A leucine sits exposed on a helix of the target, a DUF1090 domain-containing protein from Shewanella, offering a nonpolar foothold among acidic and polar neighbors. All structures and binding effects described here come from computation, and none is an experimental result.

Target sequence: MKNKMSRLFLGLTMSCSVLTLGLSSAQAADCSKLAGCAEKSCKVEALIANAKAKGHDQMVAQLQSSLKHVKANCTDEGIKNDLQIEIAGVQLQLESYEAELKAAKAANELDRTYKYTQKVLAENYKLTQLKQELAKMK

Starting minibinder sequence: REELLRELEREAERQGNPKAVKFIRRIVALIRLGASPRSIRVLRRAFYDATDEQDDEIDAIFDRLEEE

The two are predicted to dock like this:
Amino acid sequence: MKNKMSRLFLGLTMSCSVLTLGLSSAQAADCSKLAGCAEKSCKVEALIANAKAKGHDQMVAQLQSSLKHVKANCTDEGIKNDLQIEIAGVQLQLESYEAELKAAKAANELDRTYKYTQKVLAENYKLTQLKQELAKMK
Amino acid sequence: REELLRELEREAERQGNPKAVKFIRRIVALIRLGASPRSIRVLRRAFYDATDEQDDEIDAIFDRLEEE
Repeated sequence: MKNKMSRLFLGLTMSCSVLTLGLSSAQAADCSKLAGCAEKSCKVEALIANAKAKGHDQMVAQLQSSLKHVKANCTDEGIKNDLQIEIAGVQLQLESYEAELKAAKAANELDRTYKYTQKVLAENYKLTQLKQELAKMK
Repeated sequence: REELLRELEREAERQGNPKAVKFIRRIVALIRLGASPRSIRVLRRAFYDATDEQDDEIDAIFDRLEEE
């Protein structure tokens, strides 16, 4: 990764190289075939396995409690409803960010244009992920 | 909960920001469909990010809604 003012990448590198890669890989590989409550339980179980492997006993206890709560309270209808609401929330946020981006471009404000371009891209990515999860819940 | 949602709409209207009022009304409609505490947190964050609004009274109402 280079040695230069990619010091801007220090934030990215630190957040990517230490924690995010391990957790992201484990969660994506193990549970993606499942949907709804089964997927939610699968993800919590994967986190428990990872915490056990690291010897983090307090985290294991907390995650086991969370798994018990999920198994007692989760319904696929509730997950579907939550996904629909979250999609609507992301769409509301996108409307706002796209209006700000349009205004920033019209005013030739380069810093605001960059800021809202990044926000729009992030929300579109989140929207895609949420819609994919909802589609799994036929 | 319904009383909290009406209080949320009234507080947004009292502050007089039309963008915030429009956003809150859409959020309230979604919460009435049976939003979980997690979904309320998502909508709350969307509201703050979209309006740049930070208000102690609105925060308190959202806090109470999320305690369900």

That leucine is target L92, and the binder meets the surrounding surface with its second and third helices and the loop between them. Every change is made in the binder, on the best design so far, called the parent.

Problem: What does F23A do in the second helix?

Solution: It is predicted to be deleterious. F23 rests against target L92, and the alanine design cannot be placed reliably on the target. A methyl group probably covers too little of the leucine.

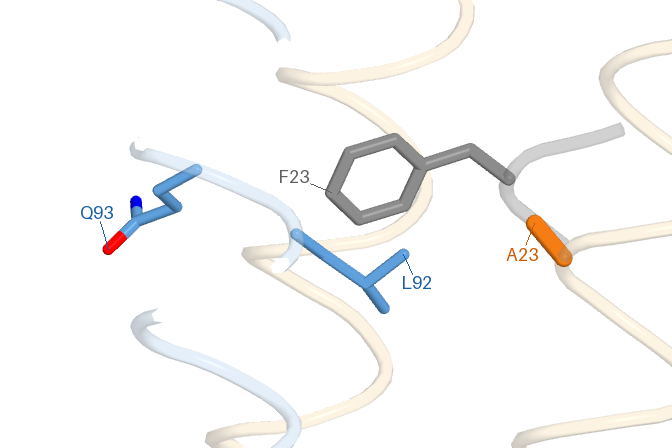
F23A near target L92 and Q93, with the old side chain gray, the new one orange and target residues blue. Each close-up shows one of several predicted models, with close polar atoms joined by dashes; the text goes by what most predictions agree on, which may be fewer bonds.

Problem: How does D49Y fare in the third helix?

Solution: The predicted effect is deleterious. D49 hydrogen bonds to target Q93, while tyrosine leaves the binding arrangement uncertain. The ring may be a poor substitute for a short polar group.

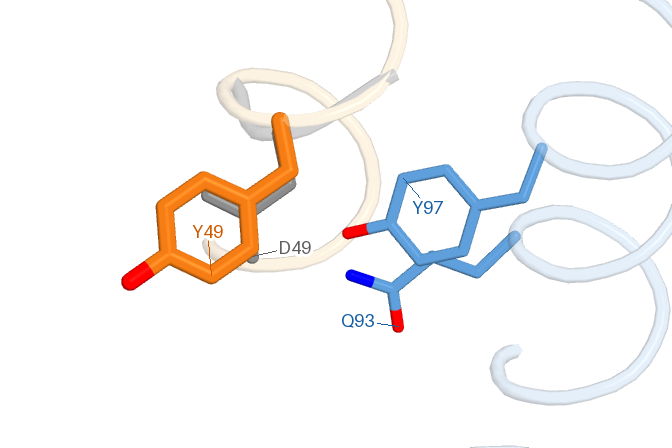
D49Y overlaid on the parent's pose, near target Q93 and Y97.

Problem: What follows from A35Y, in the connecting loop?

Solution: This is predicted to be strongly deleterious. A35 only grazes target N81 and I85, and no dependable complex emerges with tyrosine. Perhaps the loop lies too close to accommodate a ring.

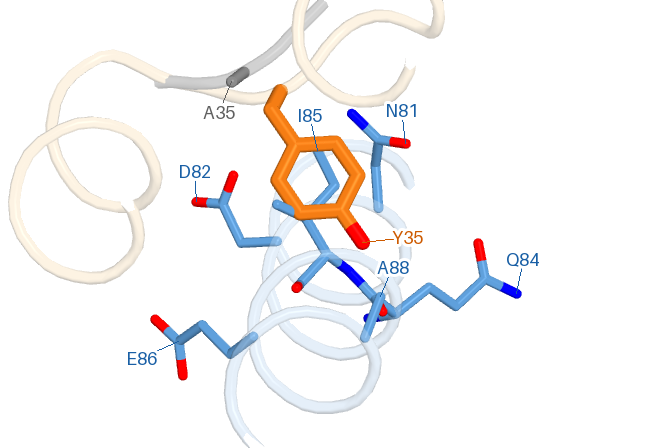
A35Y overlaid on the parent's pose, near target N81, D82 and I85.

Problem: How does F23L compare with the parent?

Solution: Leucine is predicted to be deleterious. The phenylalanine's contact with target L92 gives way to an uncertain pose. Taken with alanine, this suggests that the ring's size or flat shape matters beyond being nonpolar.

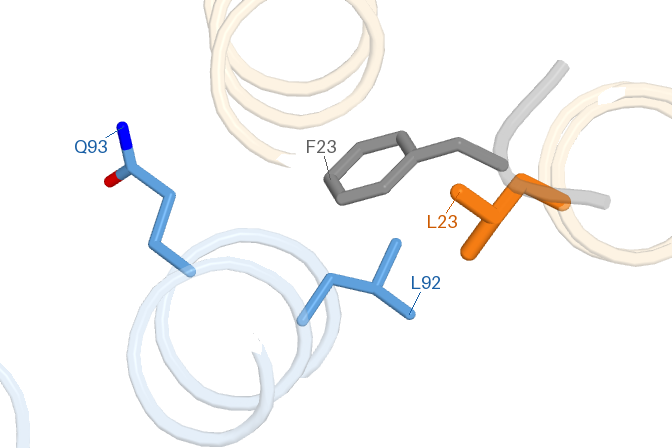
F23L near target L92 and Q93.

Problem: What is the effect of A46L, in the third helix?

Solution: It is predicted to be beneficial and is carried forward. A46 lies against target Q93. Leucine keeps that contact, reaches target G89 and adds a backbone hydrogen bond with Q93, although binder S39 loses its packing against target I85. Leucine plausibly fills space left open by the glycine.

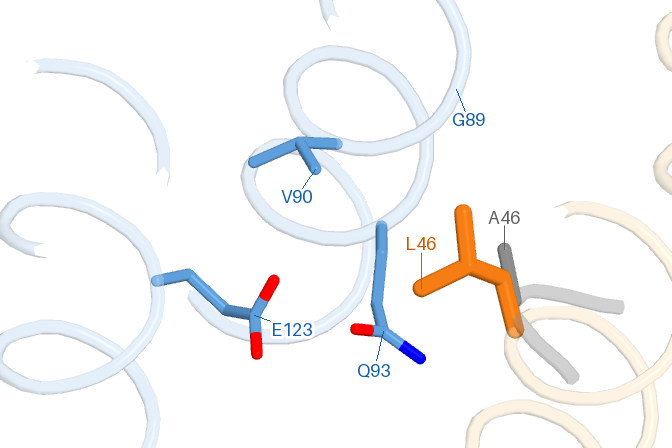
A46L near target G89, V90 and Q93.

Problem: What happens with S39L/A50G, both in the third helix?

Solution: The pair is predicted to be strongly deleterious. In the parent, S39 hydrogen bonds to target D82 and A50 brushes target Q93 and S96. The new design has no reliable pose. Leucine lacks the hydroxyl and glycine can loosen a helix, so either could be responsible.

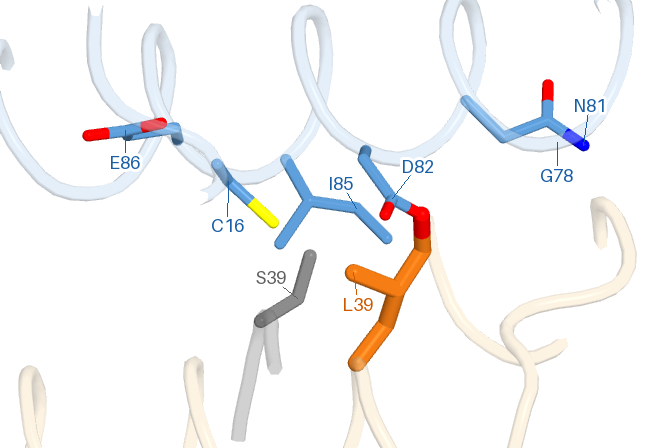
S39L near target D82, I85 and E86.

Problem: How does R26I play out in the second helix?

Solution: A strongly deleterious effect is predicted. R26 lays its chain against target L92 and forms a salt bridge with target E95. Isoleucine, short and uncharged, cannot do both, which may explain why its placement is uncertain.

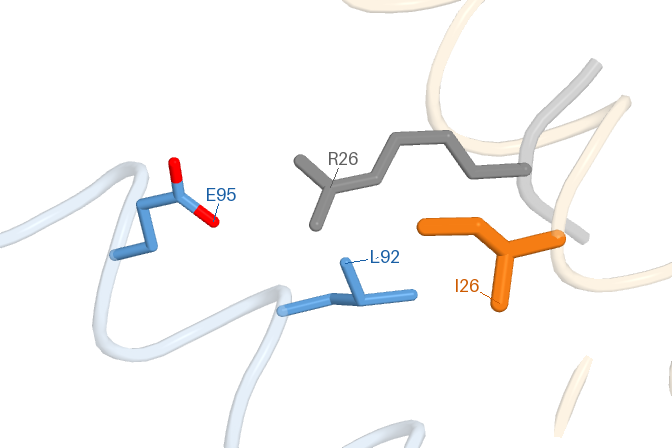
R26I near target L92 and E95.

Problem: What comes of S36N, in the connecting loop?

Solution: It is predicted to be strongly deleterious. S36 hydrogen bonds to target D82, and the asparagine design finds no dependable position. Asparagine can also donate hydrogen bonds, so serine's shorter reach may be what fits.

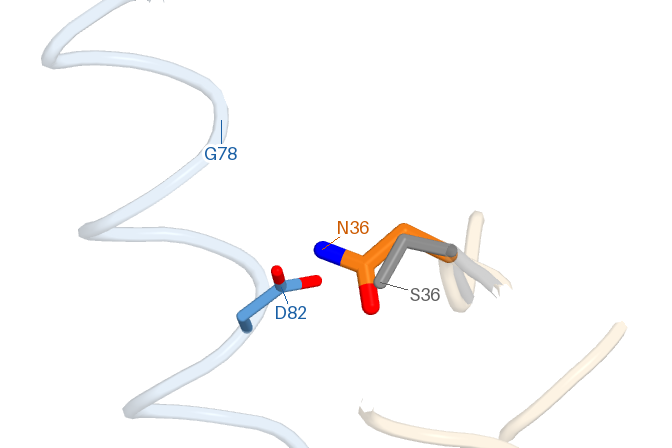
S36N overlaid on the parent's pose, near target G78 and D82.

Problem: What does R26W do?

Solution: Tryptophan is predicted to be strongly deleterious. Arginine's contacts with target L92 and E95 give way to an unresolved arrangement. A broad ring apparently cannot stand in for a flexible chain with a charged tip.

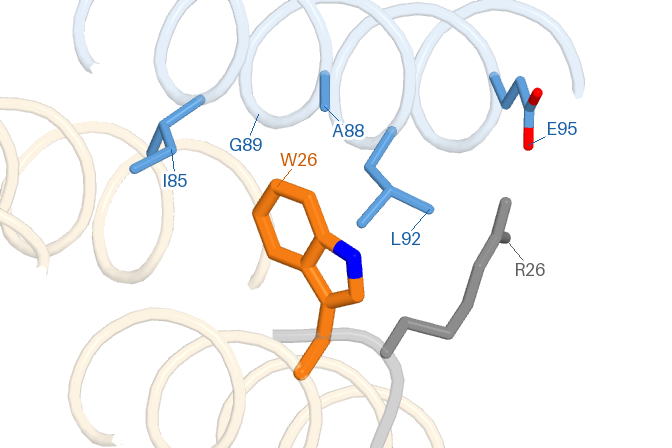
R26W near target A88, L92 and E95.

Problem: How does G34A/R38F fare, spanning the loop and third helix?

Solution: Together the changes are predicted to be strongly deleterious. G34 makes a backbone hydrogen bond with target N81, and R38 forms a salt bridge with target E86. The new design cannot be positioned reliably. Alanine may strain the turn and phenylalanine removes the charge, but their effects are not separated.

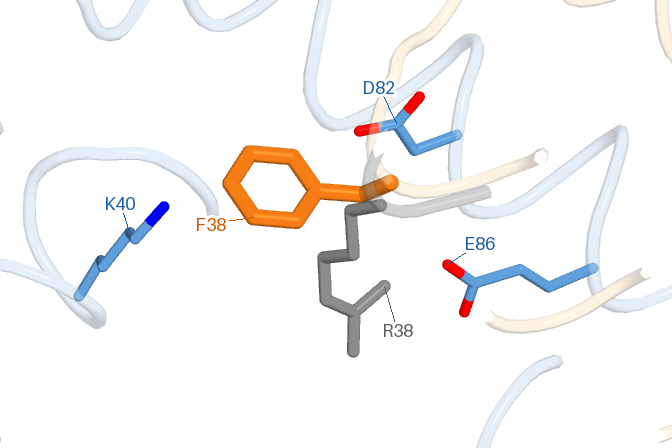
R38F overlaid on the parent's pose, near target D82 and E86.

Problem: What is the effect of V42F, in the third helix?

Solution: The change is predicted to be beneficial, giving a new parent. Valine packs against target E86, whereas phenylalanine also reaches target V90 and L130, and that extra nonpolar coverage probably helps.

Other contacts shift too. Binder S39 gains a hydrogen bond to target E86, and binder D49 gains a backbone hydrogen bond with target K119 while nearing the like charge of target E123. Binder F23, R26 and L43 lose their contacts with target L92, E95 and I85, respectively.

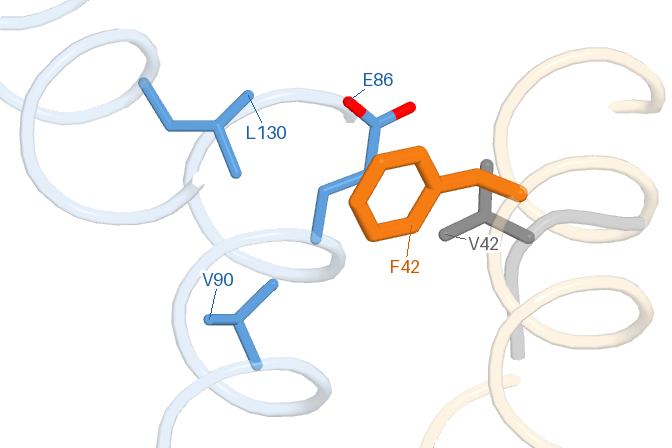
V42F near target E86, V90 and L130.

Problem: How does D49V do in this parent?

Solution: It is predicted to be strongly deleterious. D49 here has backbone hydrogen bonds with target Y97 and K119 and a salt bridge with target K126. Valine only skims target Q93, Y97 and K119, and binder D52 loses its salt bridge with target K115. Binder F23 and R26 regain their lost contacts, but this apparently does not offset removing an acid beside the lysines.

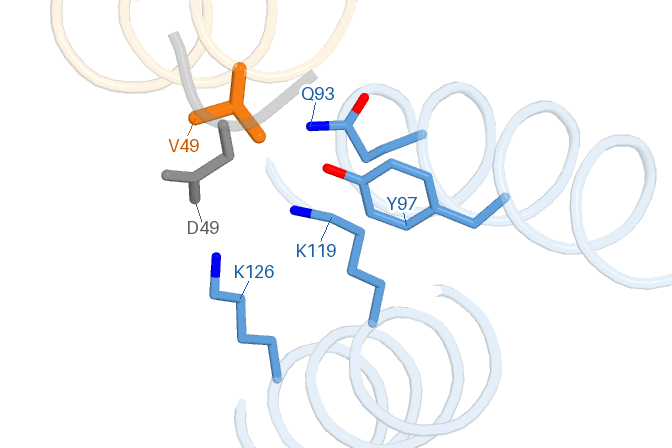
D49V near target Q93, Y97, K119 and K126.

Problem: What follows from F42E/D49R?

Solution: The combination is predicted to be strongly deleterious. F42 covers target E86, V90 and L130, and D49 pairs with target K126, but the new design has no trustworthy pose. Each change could bring like charges together, so neither can be singled out.

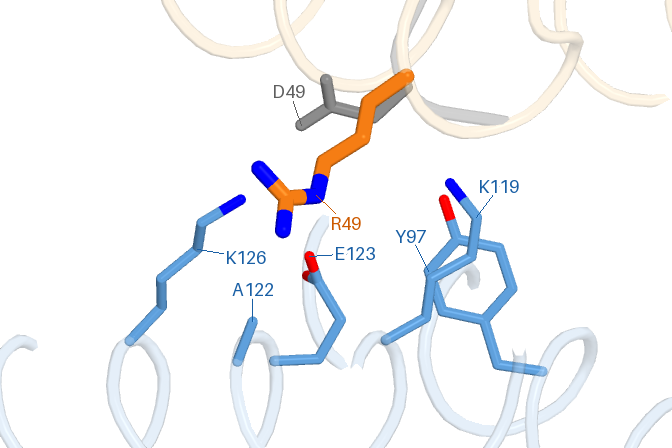
D49R overlaid on the parent's pose, near target K119, E123 and K126.

Problem: What does D55S do, in the loop after the third helix?

Solution: It is predicted to be neutral, and the parent stays. Neither aspartate nor serine makes lasting contact with the target.

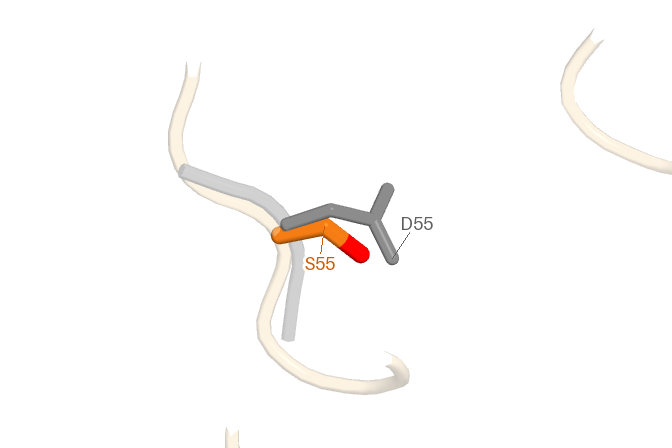
D55S, with no target residue close enough to be drawn.

Problem: How does R26Y/D52L compare with the parent?

Solution: The prediction is that it is deleterious. Tyrosine packs against target L92, as R26 does. In the loop after the third helix, D52 forms salt bridges with target K115 and K119, while leucine merely grazes K115. Losing that charge pairing may matter, though tyrosine could contribute too.

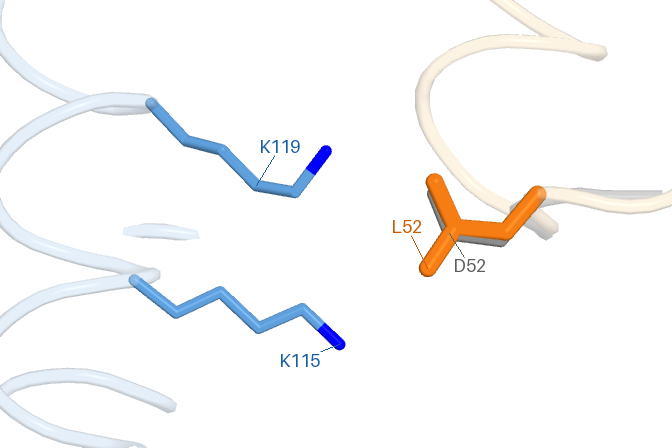
D52L near target K115 and K119.

Problem: What happens with L46A/D52E?

Solution: This design is predicted to be beneficial and becomes the parent. L46 touches target G89, V90 and Q93, while the restored alanine touches only Q93. E52 keeps the salt bridge with target K115 but not the one with K119.

Binder F23, R26 and S39 recover contacts with target L92, E95 and I85, respectively, and D49 no longer sits close to target E123. Leucine helped before F42 arrived, so the best size at position 46 may depend on its neighbors. Neither change is tested alone in this setting.

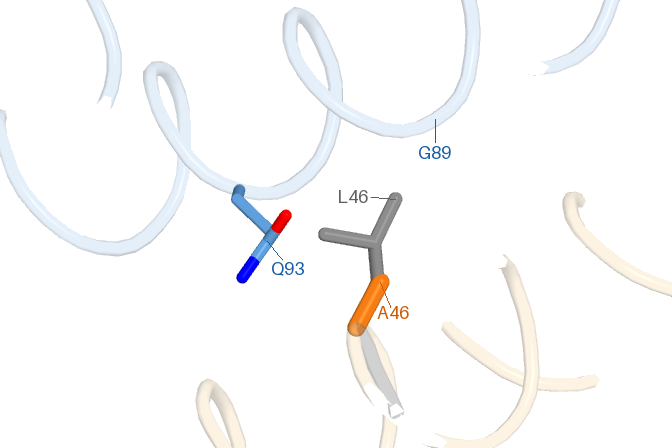
L46A near target G89 and Q93, with the old binder overlaid on the new pose.

Problem: What does R26Y do by itself?

Solution: It is predicted to be deleterious. Tyrosine preserves the packing against target L92 but loses the salt bridge with target E95. Binder K22 pairs with E95 instead, apparently without making up the difference.

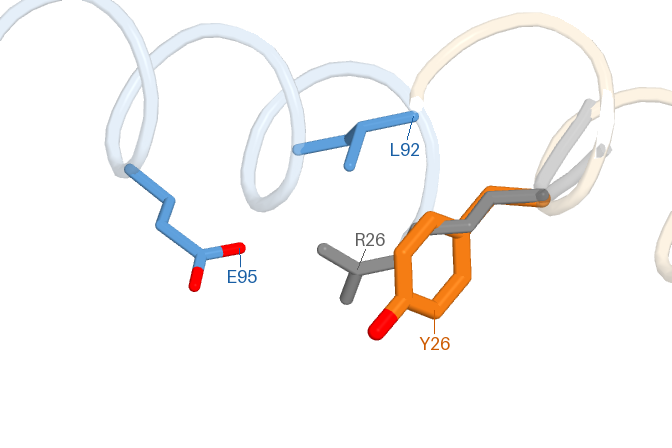
R26Y near target L92 and E95.

The best design overall comes from L46A/D52E and differs from the start by V42F/D52E. It has a confidently modelled interface and is predicted to bind far better than the starting design.

Final sequence: REELLRELEREAERQGNPKAVKFIRRIVALIRLGASPRSIRFLRRAFYDATEEQDDEIDAIFDRLEEE

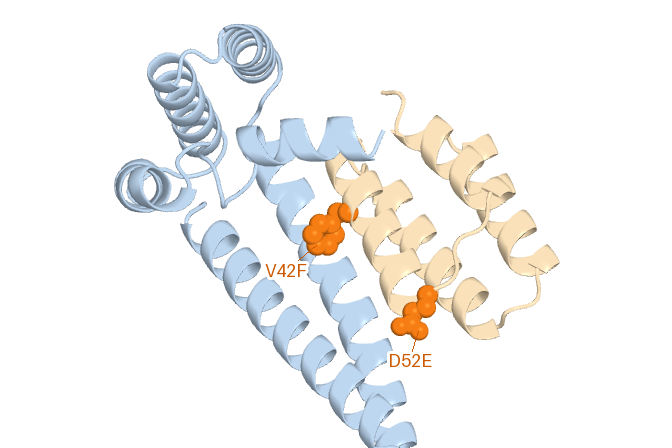
The final complex, with the target pale blue, the binder pale orange and side chains that differ from the start as orange spheres.

The predictions favor a binder that covers the target's nonpolar patches and matches the charges around them. Phenylalanine at binder position 23 covers target L92, and another at 42 packs against target E86, V90 and K126. Binder L30 and L43 rest on target A88 and I85, though neither is varied here.

Binder R26 both packs against target L92 and pairs with E95, while binder K19 and R38 meet target E100 and E86. Small residues suit the stretch facing target N81 and D82, with binder G34, A35, S36 and S39 all retained. Toward the target's lysines, the predictions favor acids at binder positions 49 and 52, although only E52 holds a salt bridge in the final model. Alanine serves at position 46 alongside F42 and E52.

The changes to avoid, on these predictions, are shrinking binder F23, replacing R26 with a nonpolar or aromatic residue, enlarging A35 or S36, and removing the acid at position 49.